# Substitutions in a nanobody modelled against a Sebaldella PRD domain-containing protein

The target is a PRD domain-containing protein from Sebaldella: MEQNFLEDVRQHLGLSEADFSKYTENAAEVEKILEENNVIFTYEFKLVFYSHIVSFCQRLEAKEKLNVTNSGFEEEVSKEAYGISSKIITMLSEKYGTEADDLEIILAAIQIQLALEFQNQ

The starting nanobody, numbered sequentially along its chain: QVQLQESGGGLVQAGGSLRLSCAASGSLPFFFAAGWYRQAPGKEREFVAAIRRSGRTNYADSVKGRFTISRDNAKNTVYLQMNSLKPEDTAVYYCAVDLGYEDLFRYWGQGTQVTVSS

All structures and outcomes here are computed, and none has been confirmed by experiment.

## 1. P29I

With P29I in CDR1, predicted binding is essentially unchanged. The proline has no steady contact with the target, whereas isoleucine lies against target F45, and binder R53 also picks up target L114. The added nonpolar contact brings no evident benefit, and the starting design remains the incumbent.

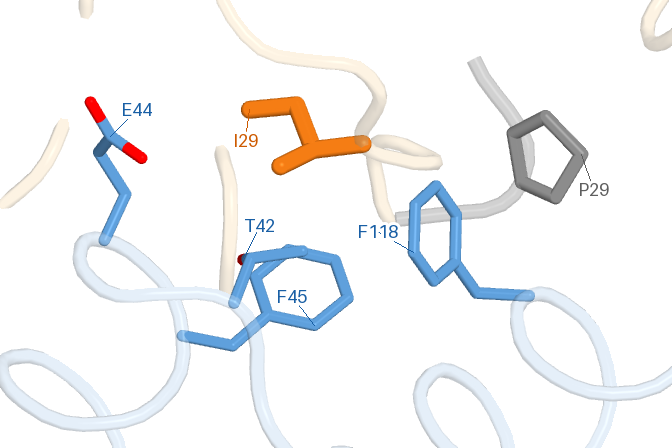
P29I near target T42, E44, F45 and F118, with the old binder laid onto the new pose, the old side chain gray, the new one orange and target residues blue. Only one of the repeated predictions is pictured each time, with dashes for its possible hydrogen bonds; some don't hold up in repeat predictions, and the text doesn't count them.

## 2. R52S

R52S, in CDR2, is predicted to bind far more weakly and is discarded. The arginine hydrogen-bonds to target S71, including its backbone, rests against F73 and E76, and forms a salt bridge with E76. With serine, the model cannot place the binder confidently. A side chain so short and uncharged presumably cannot replace this combination of reach and polar bonding.

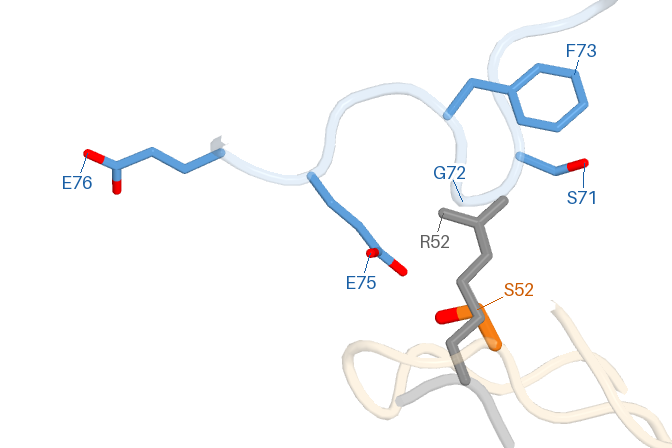
R52S with target S71, F73, E75 and E76.

## 3. F30W/Y101F

F30W/Y101F, in CDR1 and CDR3 respectively, comes out level with the incumbent in the prediction and is not kept. Tryptophan extends position 30 from target F118 to F45, E117 and Q121. Phenylalanine at 101 retains target H52 and L107 but exchanges F73 for I110. The tyrosine hydroxyl appears dispensable, although opposing effects of the two substitutions could cancel.

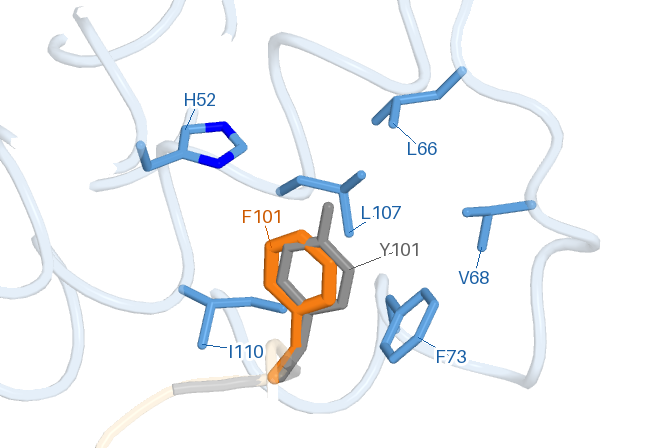
Y101F with target H52, F73, L107 and I110.

## 4. Y101L

Y101L alone makes predicted binding weaker, so tyrosine stays. Leucine touches target F73, L107 and I110 but loses H52, which both aromatic residues have reached. This suggests that hydrophobicity is not enough here, and that the site favors a broad ring extending to the histidine.

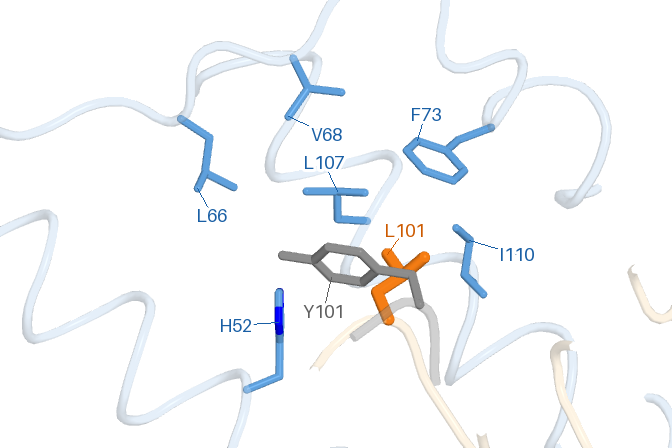
Y101L with target H52, F73, L107 and I110.

## 5. F32N

The CDR1 substitution F32N falls far behind in the prediction and is dropped. The phenylalanine sits against target F73, E76 and I110, while the asparagine variant has no reliable pose. A small polar amide is probably a poor cover for this largely nonpolar patch.

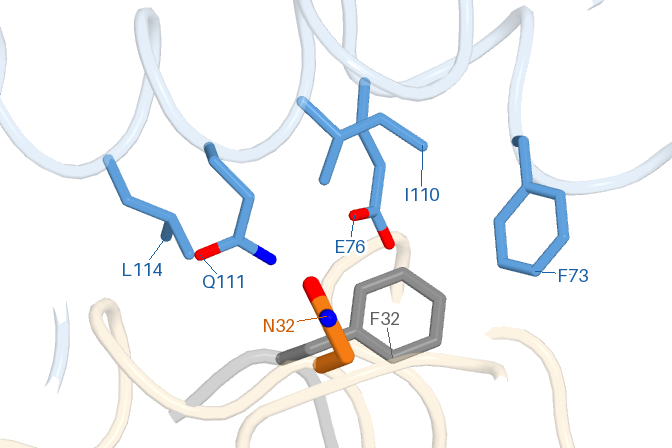
F32N with target F73, E76 and I110.

## 6. L28D/S54R

L28D/S54R is predicted to bind more tightly and becomes the incumbent. In CDR1, where leucine makes no steady contact, aspartate hydrogen-bonds to target T42 and lies against E44 and F45. In CDR2, arginine gives up the serine's side-chain hydrogen bond to target E76, keeps the backbone one, and reaches E117 to form a salt bridge. Binder R52 meanwhile loses its salt bridge to E76. Added positive charge plausibly suits these glutamates, but the gain cannot be assigned to either substitution.

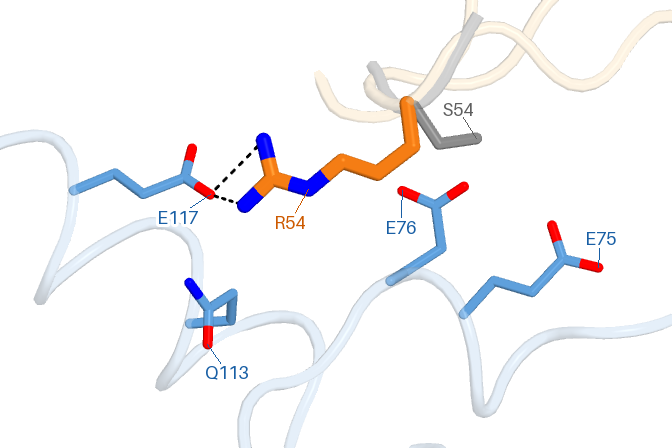
S54R with target E75, E76, Q113 and E117.

## 7. R53N/R54K/L99F/F105L

Predicted binding is much weaker for R53N/R54K/L99F/F105L, and the incumbent stands. In CDR2, asparagine at 53 loses the salt bridge to target E117, while lysine at 54 keeps its own but loses the backbone hydrogen bond to E76. In CDR3, phenylalanine at 99 lies against target E44 and F45, giving up V48 and the backbone hydrogen bond to Q111. Leucine at 105 keeps target V48 and gains E44 but leaves H12, L47 and S51. Any of these losses could contribute.

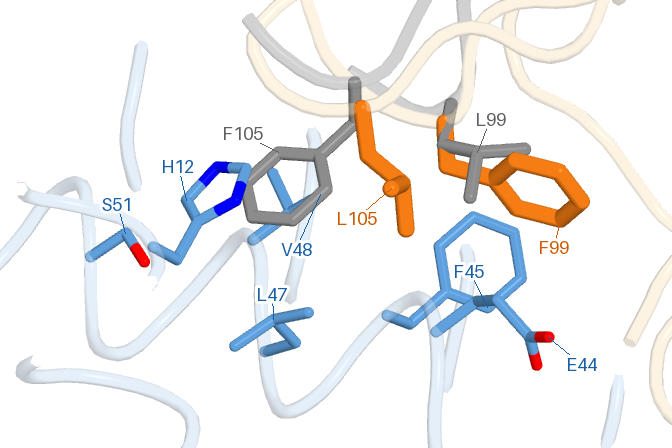
F105L and L99F with target H12, E44, F45, L47, V48 and S51.

## 8. R53F/R56N

R53F/R56N, both in CDR2, comes out far behind in the prediction and is set aside. Phenylalanine at 53 lies along target Q113, L114 and E117 but cannot form the arginine's salt bridge to E117. Asparagine at 56 hydrogen-bonds to target E76, in place of a salt bridge to E75 and a hydrogen bond to the S71 backbone. Removing positive charge opposite an acidic surface is the likely cost, even though binder R52 regains its salt bridge to E76.

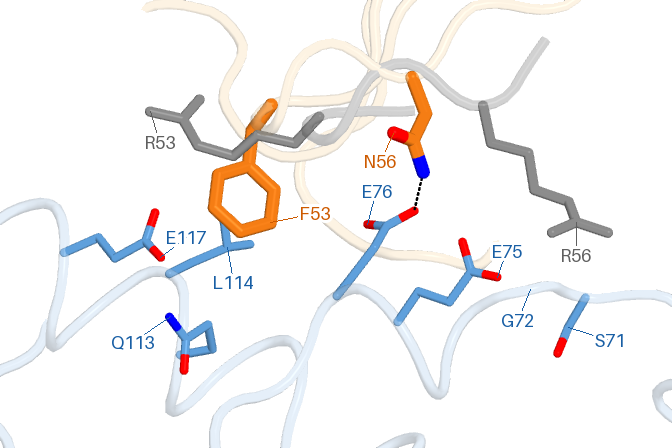
R53F and R56N with target S71, E75, E76, L114 and E117.

## 9. R52M/R54K/G100S/F105M

The design R52M/R54K/G100S/F105M is predicted to bind much more weakly and is not retained. Its pose is too uncertain for contacts to be read. In CDR2, methionine lacks the group with which R52 bonds to target S71, while lysine preserves the charge at 54. In CDR3, G100 only grazes target V48 and Q111, but F105 covers H12, L47, V48 and S51. The result echoes R52S without isolating position 52.

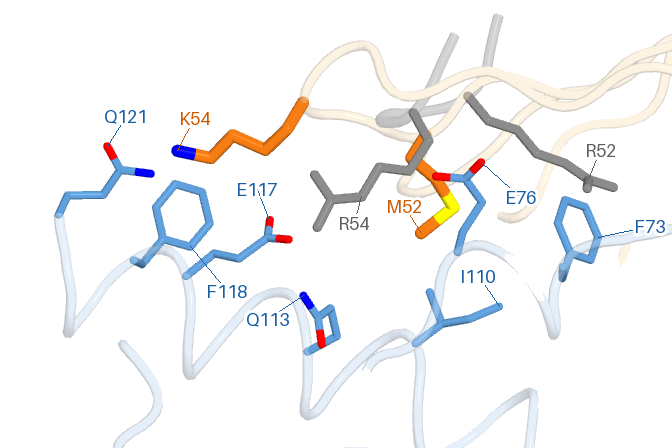
R52M and R54K with target F73, E76, Q113 and E117.

## 10. D28S/F32Y/Y101F/F105S

D28S/F32Y/Y101F/F105S leaves predicted binding far weaker, and the incumbent is unchanged. In CDR1, serine at 28 hydrogen-bonds to target T42 and E44, and tyrosine at 32 hydrogen-bonds to E76 but loses F73. In CDR3, phenylalanine at 101 retains only target L107, and serine at 105 only V48. The new polar bonds seem not to compensate for the lost aromatic packing.

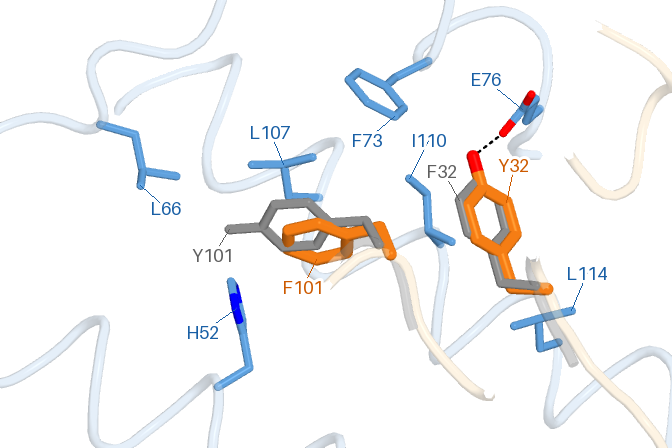
Y101F and F32Y with target H52, F73, E76, L107 and I110.

## 11. Y101W

With Y101W, predicted binding is stronger, and this design becomes the incumbent. Tryptophan keeps the tyrosine's contacts with target H52, F73 and L107, adds L66, V68 and I110, and hydrogen-bonds to H52. The larger ring system apparently fills a hydrophobic pocket that tyrosine occupies only in part, while offering an indole NH to the histidine. This agrees with the weaker prediction for the smaller leucine.

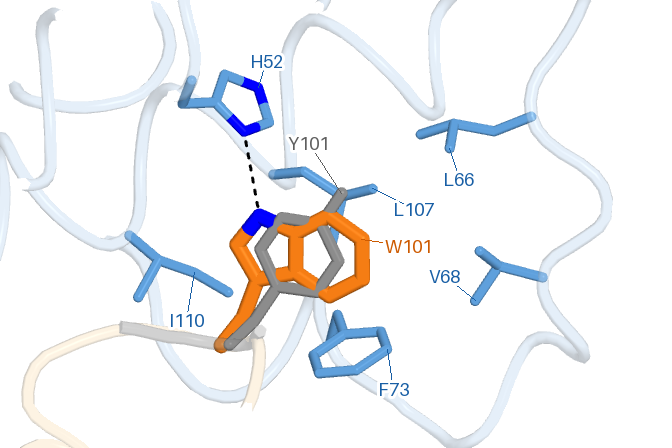
Y101W with target H52, L66, V68, F73, L107 and I110.

## 12. F30L/L104P

F30L/L104P ends up far behind in the prediction and is discarded. In the incumbent, F30 in CDR1 rests on target F45 and F118, and L104 in CDR3 only brushes H12. The variant cannot be positioned with confidence, so contacts do not explain the result. Proline might distort the loop next to binder F105, but its effect is not separable from that of leucine.

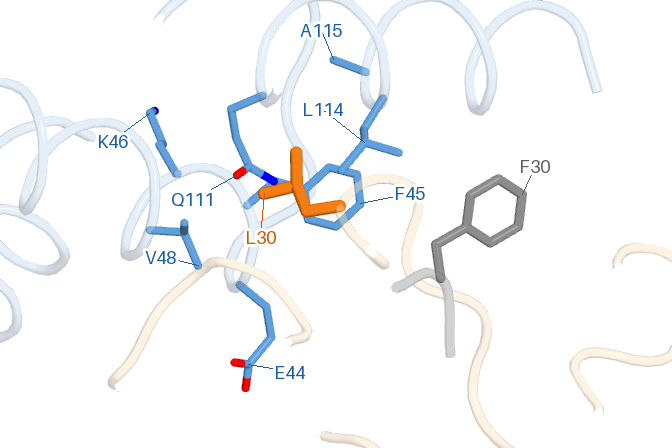
F30L near target E44, F45, V48 and L114, with the variant laid onto the earlier design's pose.

## 13. P29G/F30I/A34G/L104D

P29G/F30I/A34G/L104D comes out ahead in the prediction and takes over as the incumbent. Isoleucine at 30 keeps target F45 and F118, so these contacts need no aromatic ring. Aspartate at 104 turns a marginal contact with target H12 into packing and a hydrogen bond. CDR1 positions 29 and 34 have no steady contact before or after, though glycine may let the loop settle differently: binder S27 gains a hydrogen bond to target E44, and binder D28 moves from T42 and E44 to F118. The credit belongs to the set as a whole.

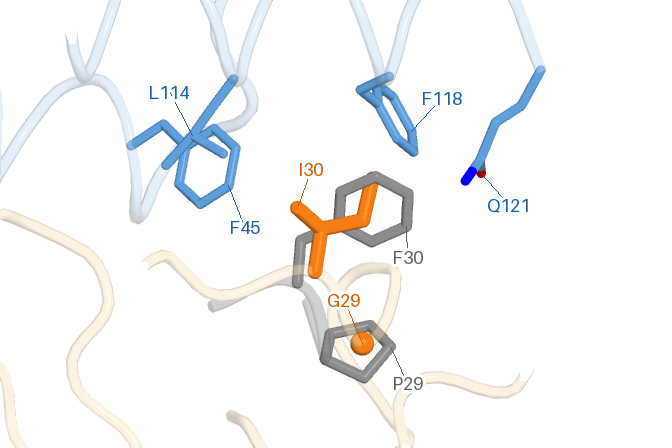
F30I and P29G with target F45, L114, F118 and Q121.

## 14. R52Y/R53K

For R52Y/R53K, predicted binding is much weaker, and both CDR2 arginines stay. Tyrosine at 52 retains target F73 but loses E76 and the hydrogen bonds to S71. Lysine at 53 preserves the contact with target L114 and the salt bridge to E117, and adds a backbone hydrogen bond to E76. Position 52 is therefore the likelier source of the decline.

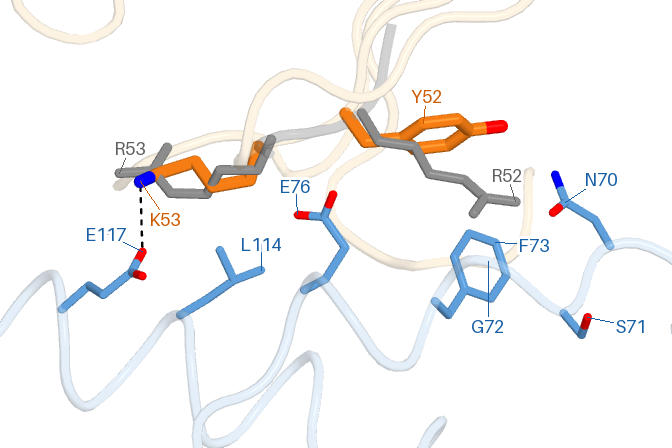
R52Y and R53K with target S71, F73, E76, L114 and E117.

## 15. S27R/R52Y

S27R/R52Y is predicted to bind far more weakly and is not carried forward. In CDR1, arginine at 27 loses the serine's hydrogen bond to target E44 and finds no steady partner, while binder D28 comes close to the like charge of E44. Tyrosine at 52 again holds only target F73, and binder R56 also loses its bond to the S71 backbone. The recurring loss at S71 points to position 52, though R52Y is not tested alone.

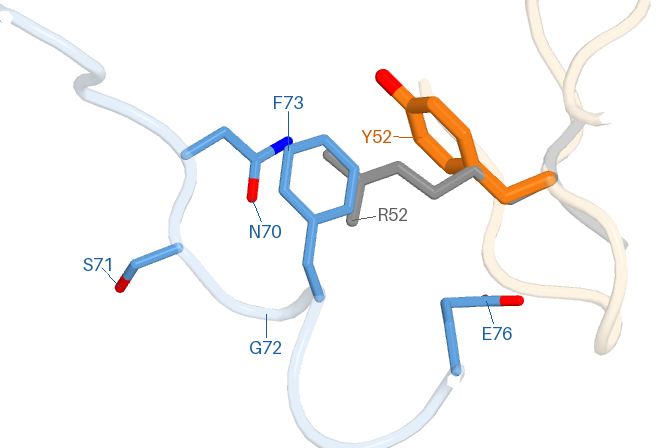
R52Y with target S71, G72, F73 and E76.

## 16. R54S/D98V/W101Y/E102N

R54S/D98V/W101Y/E102N trails the incumbent by a wide margin in the prediction and is dropped. Serine at 54 loses the salt bridge to target E117. Tyrosine at 101 gives up target L66, V68 and I110 and the hydrogen bond to H52. Elsewhere in CDR3, position 98 has no steady contact either way, position 102 loses a faint one with target H52, and binder D104 leaves H12. Reversing substitutions from earlier gains probably explains much of the decline, although removing the acidic residues may also alter the loop.

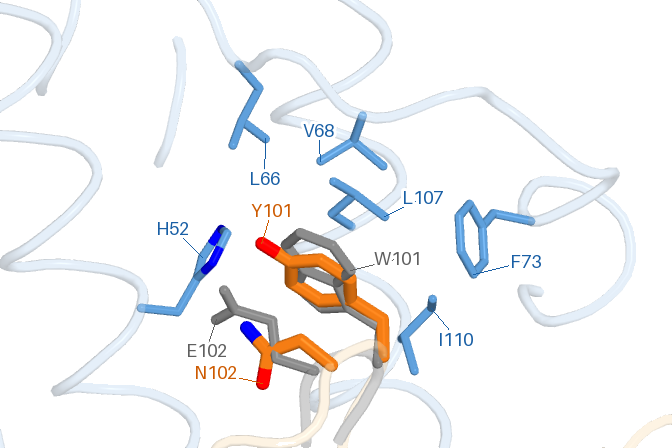
W101Y and E102N with target H52, L66, V68, F73, L107 and I110.

## 17. F105M

F105M, in CDR3, makes predicted binding weaker, so phenylalanine is kept. Methionine still touches target H12, L47 and V48 but misses S51. Binder D104 also stops packing against target H12, and binder S27 loses its hydrogen bond to E44. A rigid, flat ring seems to cover this helical surface better than a flexible chain, consistent with the reduced coverage by leucine and serine.

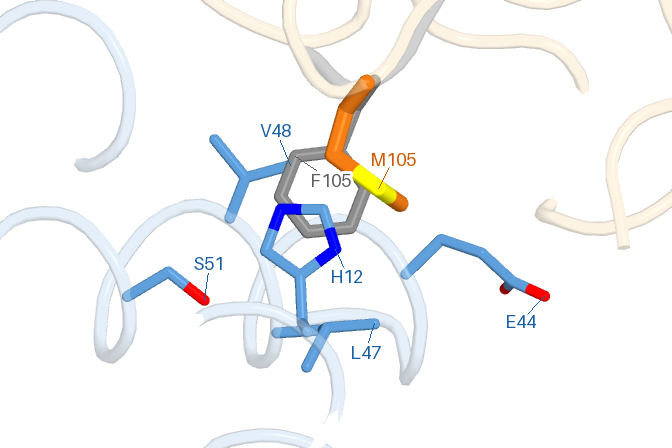
F105M with target H12, L47, V48 and S51.

## 18. F31I/L99Y/F105L/Y107I

F31I/L99Y/F105L/Y107I is predicted to bind much more weakly and does not displace the incumbent. In CDR1, position 31 loses only a glancing contact with target L114. In CDR3, tyrosine at 99 keeps target F45 but loses E44, V48 and the backbone hydrogen bond to Q111. Leucine at 105 holds only target V48, and isoleucine at 107 cannot make the tyrosine's hydrogen bond to E44. As with L99F, a ring at 99 may be too bulky, but both are tested only alongside F105L and other substitutions.

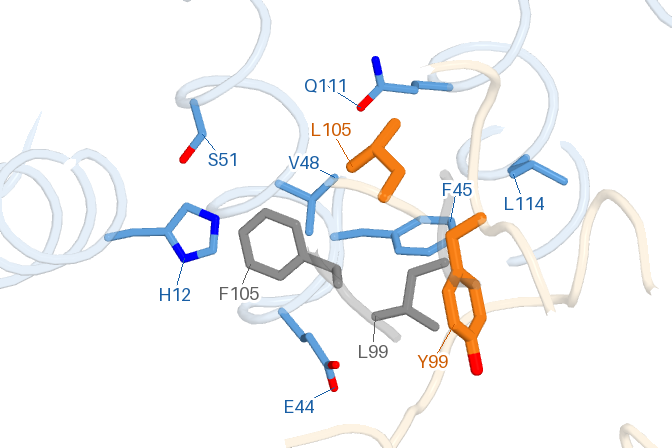
L99Y and F105L with target H12, E44, F45, V48, S51 and Q111.

## The resulting design and the target's preferences

The best design overall is design 13, which carries L28D/P29G/F30I/A34G/S54R/Y101W/L104D. Its modelled interface is confident, and it is predicted to bind far more tightly than the starting nanobody.

Its sequence is: QVQLQESGGGLVQAGGSLRLSCAASGSDGIFFAGGWYRQAPGKEREFVAAIRRRGRTNYADSVKGRFTISRDNAKNTVYLQMNSLKPEDTAVYYCAVDLGWEDDFRYWGQGTQVTVSS

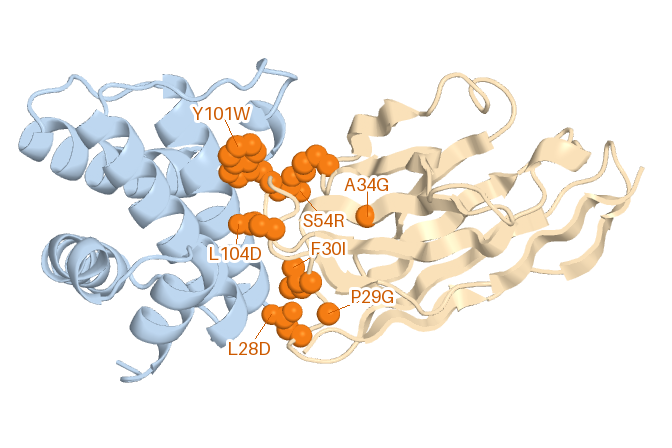
The final complex, with the target pale blue, the binder pale orange and the side chains that differ from the start as orange spheres.

The predictions favor aromatic side chains at three binder positions, each supported by a single substitution. Tryptophan is preferred at 101, where it meets target H52 and the pocket of L66, V68, F73, L107 and I110. Phenylalanine is preferred at 32, against target F73 and I110, and at 105, across H12, L47, V48 and S51.

They also favor a positively charged CDR2 opposite target E75, E76 and E117. Arginine at 52, which bonds to target S71, has the clearest support, since every design replacing it has far weaker predicted binding. The case for arginines at 53, 54 and 56 rests on combined substitutions.

Also on combined evidence, the predictions favor leucine at 99, whose backbone bonds to target Q111, and a hydrophobic residue such as isoleucine at 30, against F45 and F118. Binder S27 and Y107 supply hydrogen bonds to target E44, and binder D104 to H12. What the predictions disfavor is shrinking the aromatic anchors, replacing them with small polar residues, or removing positive charge from CDR2.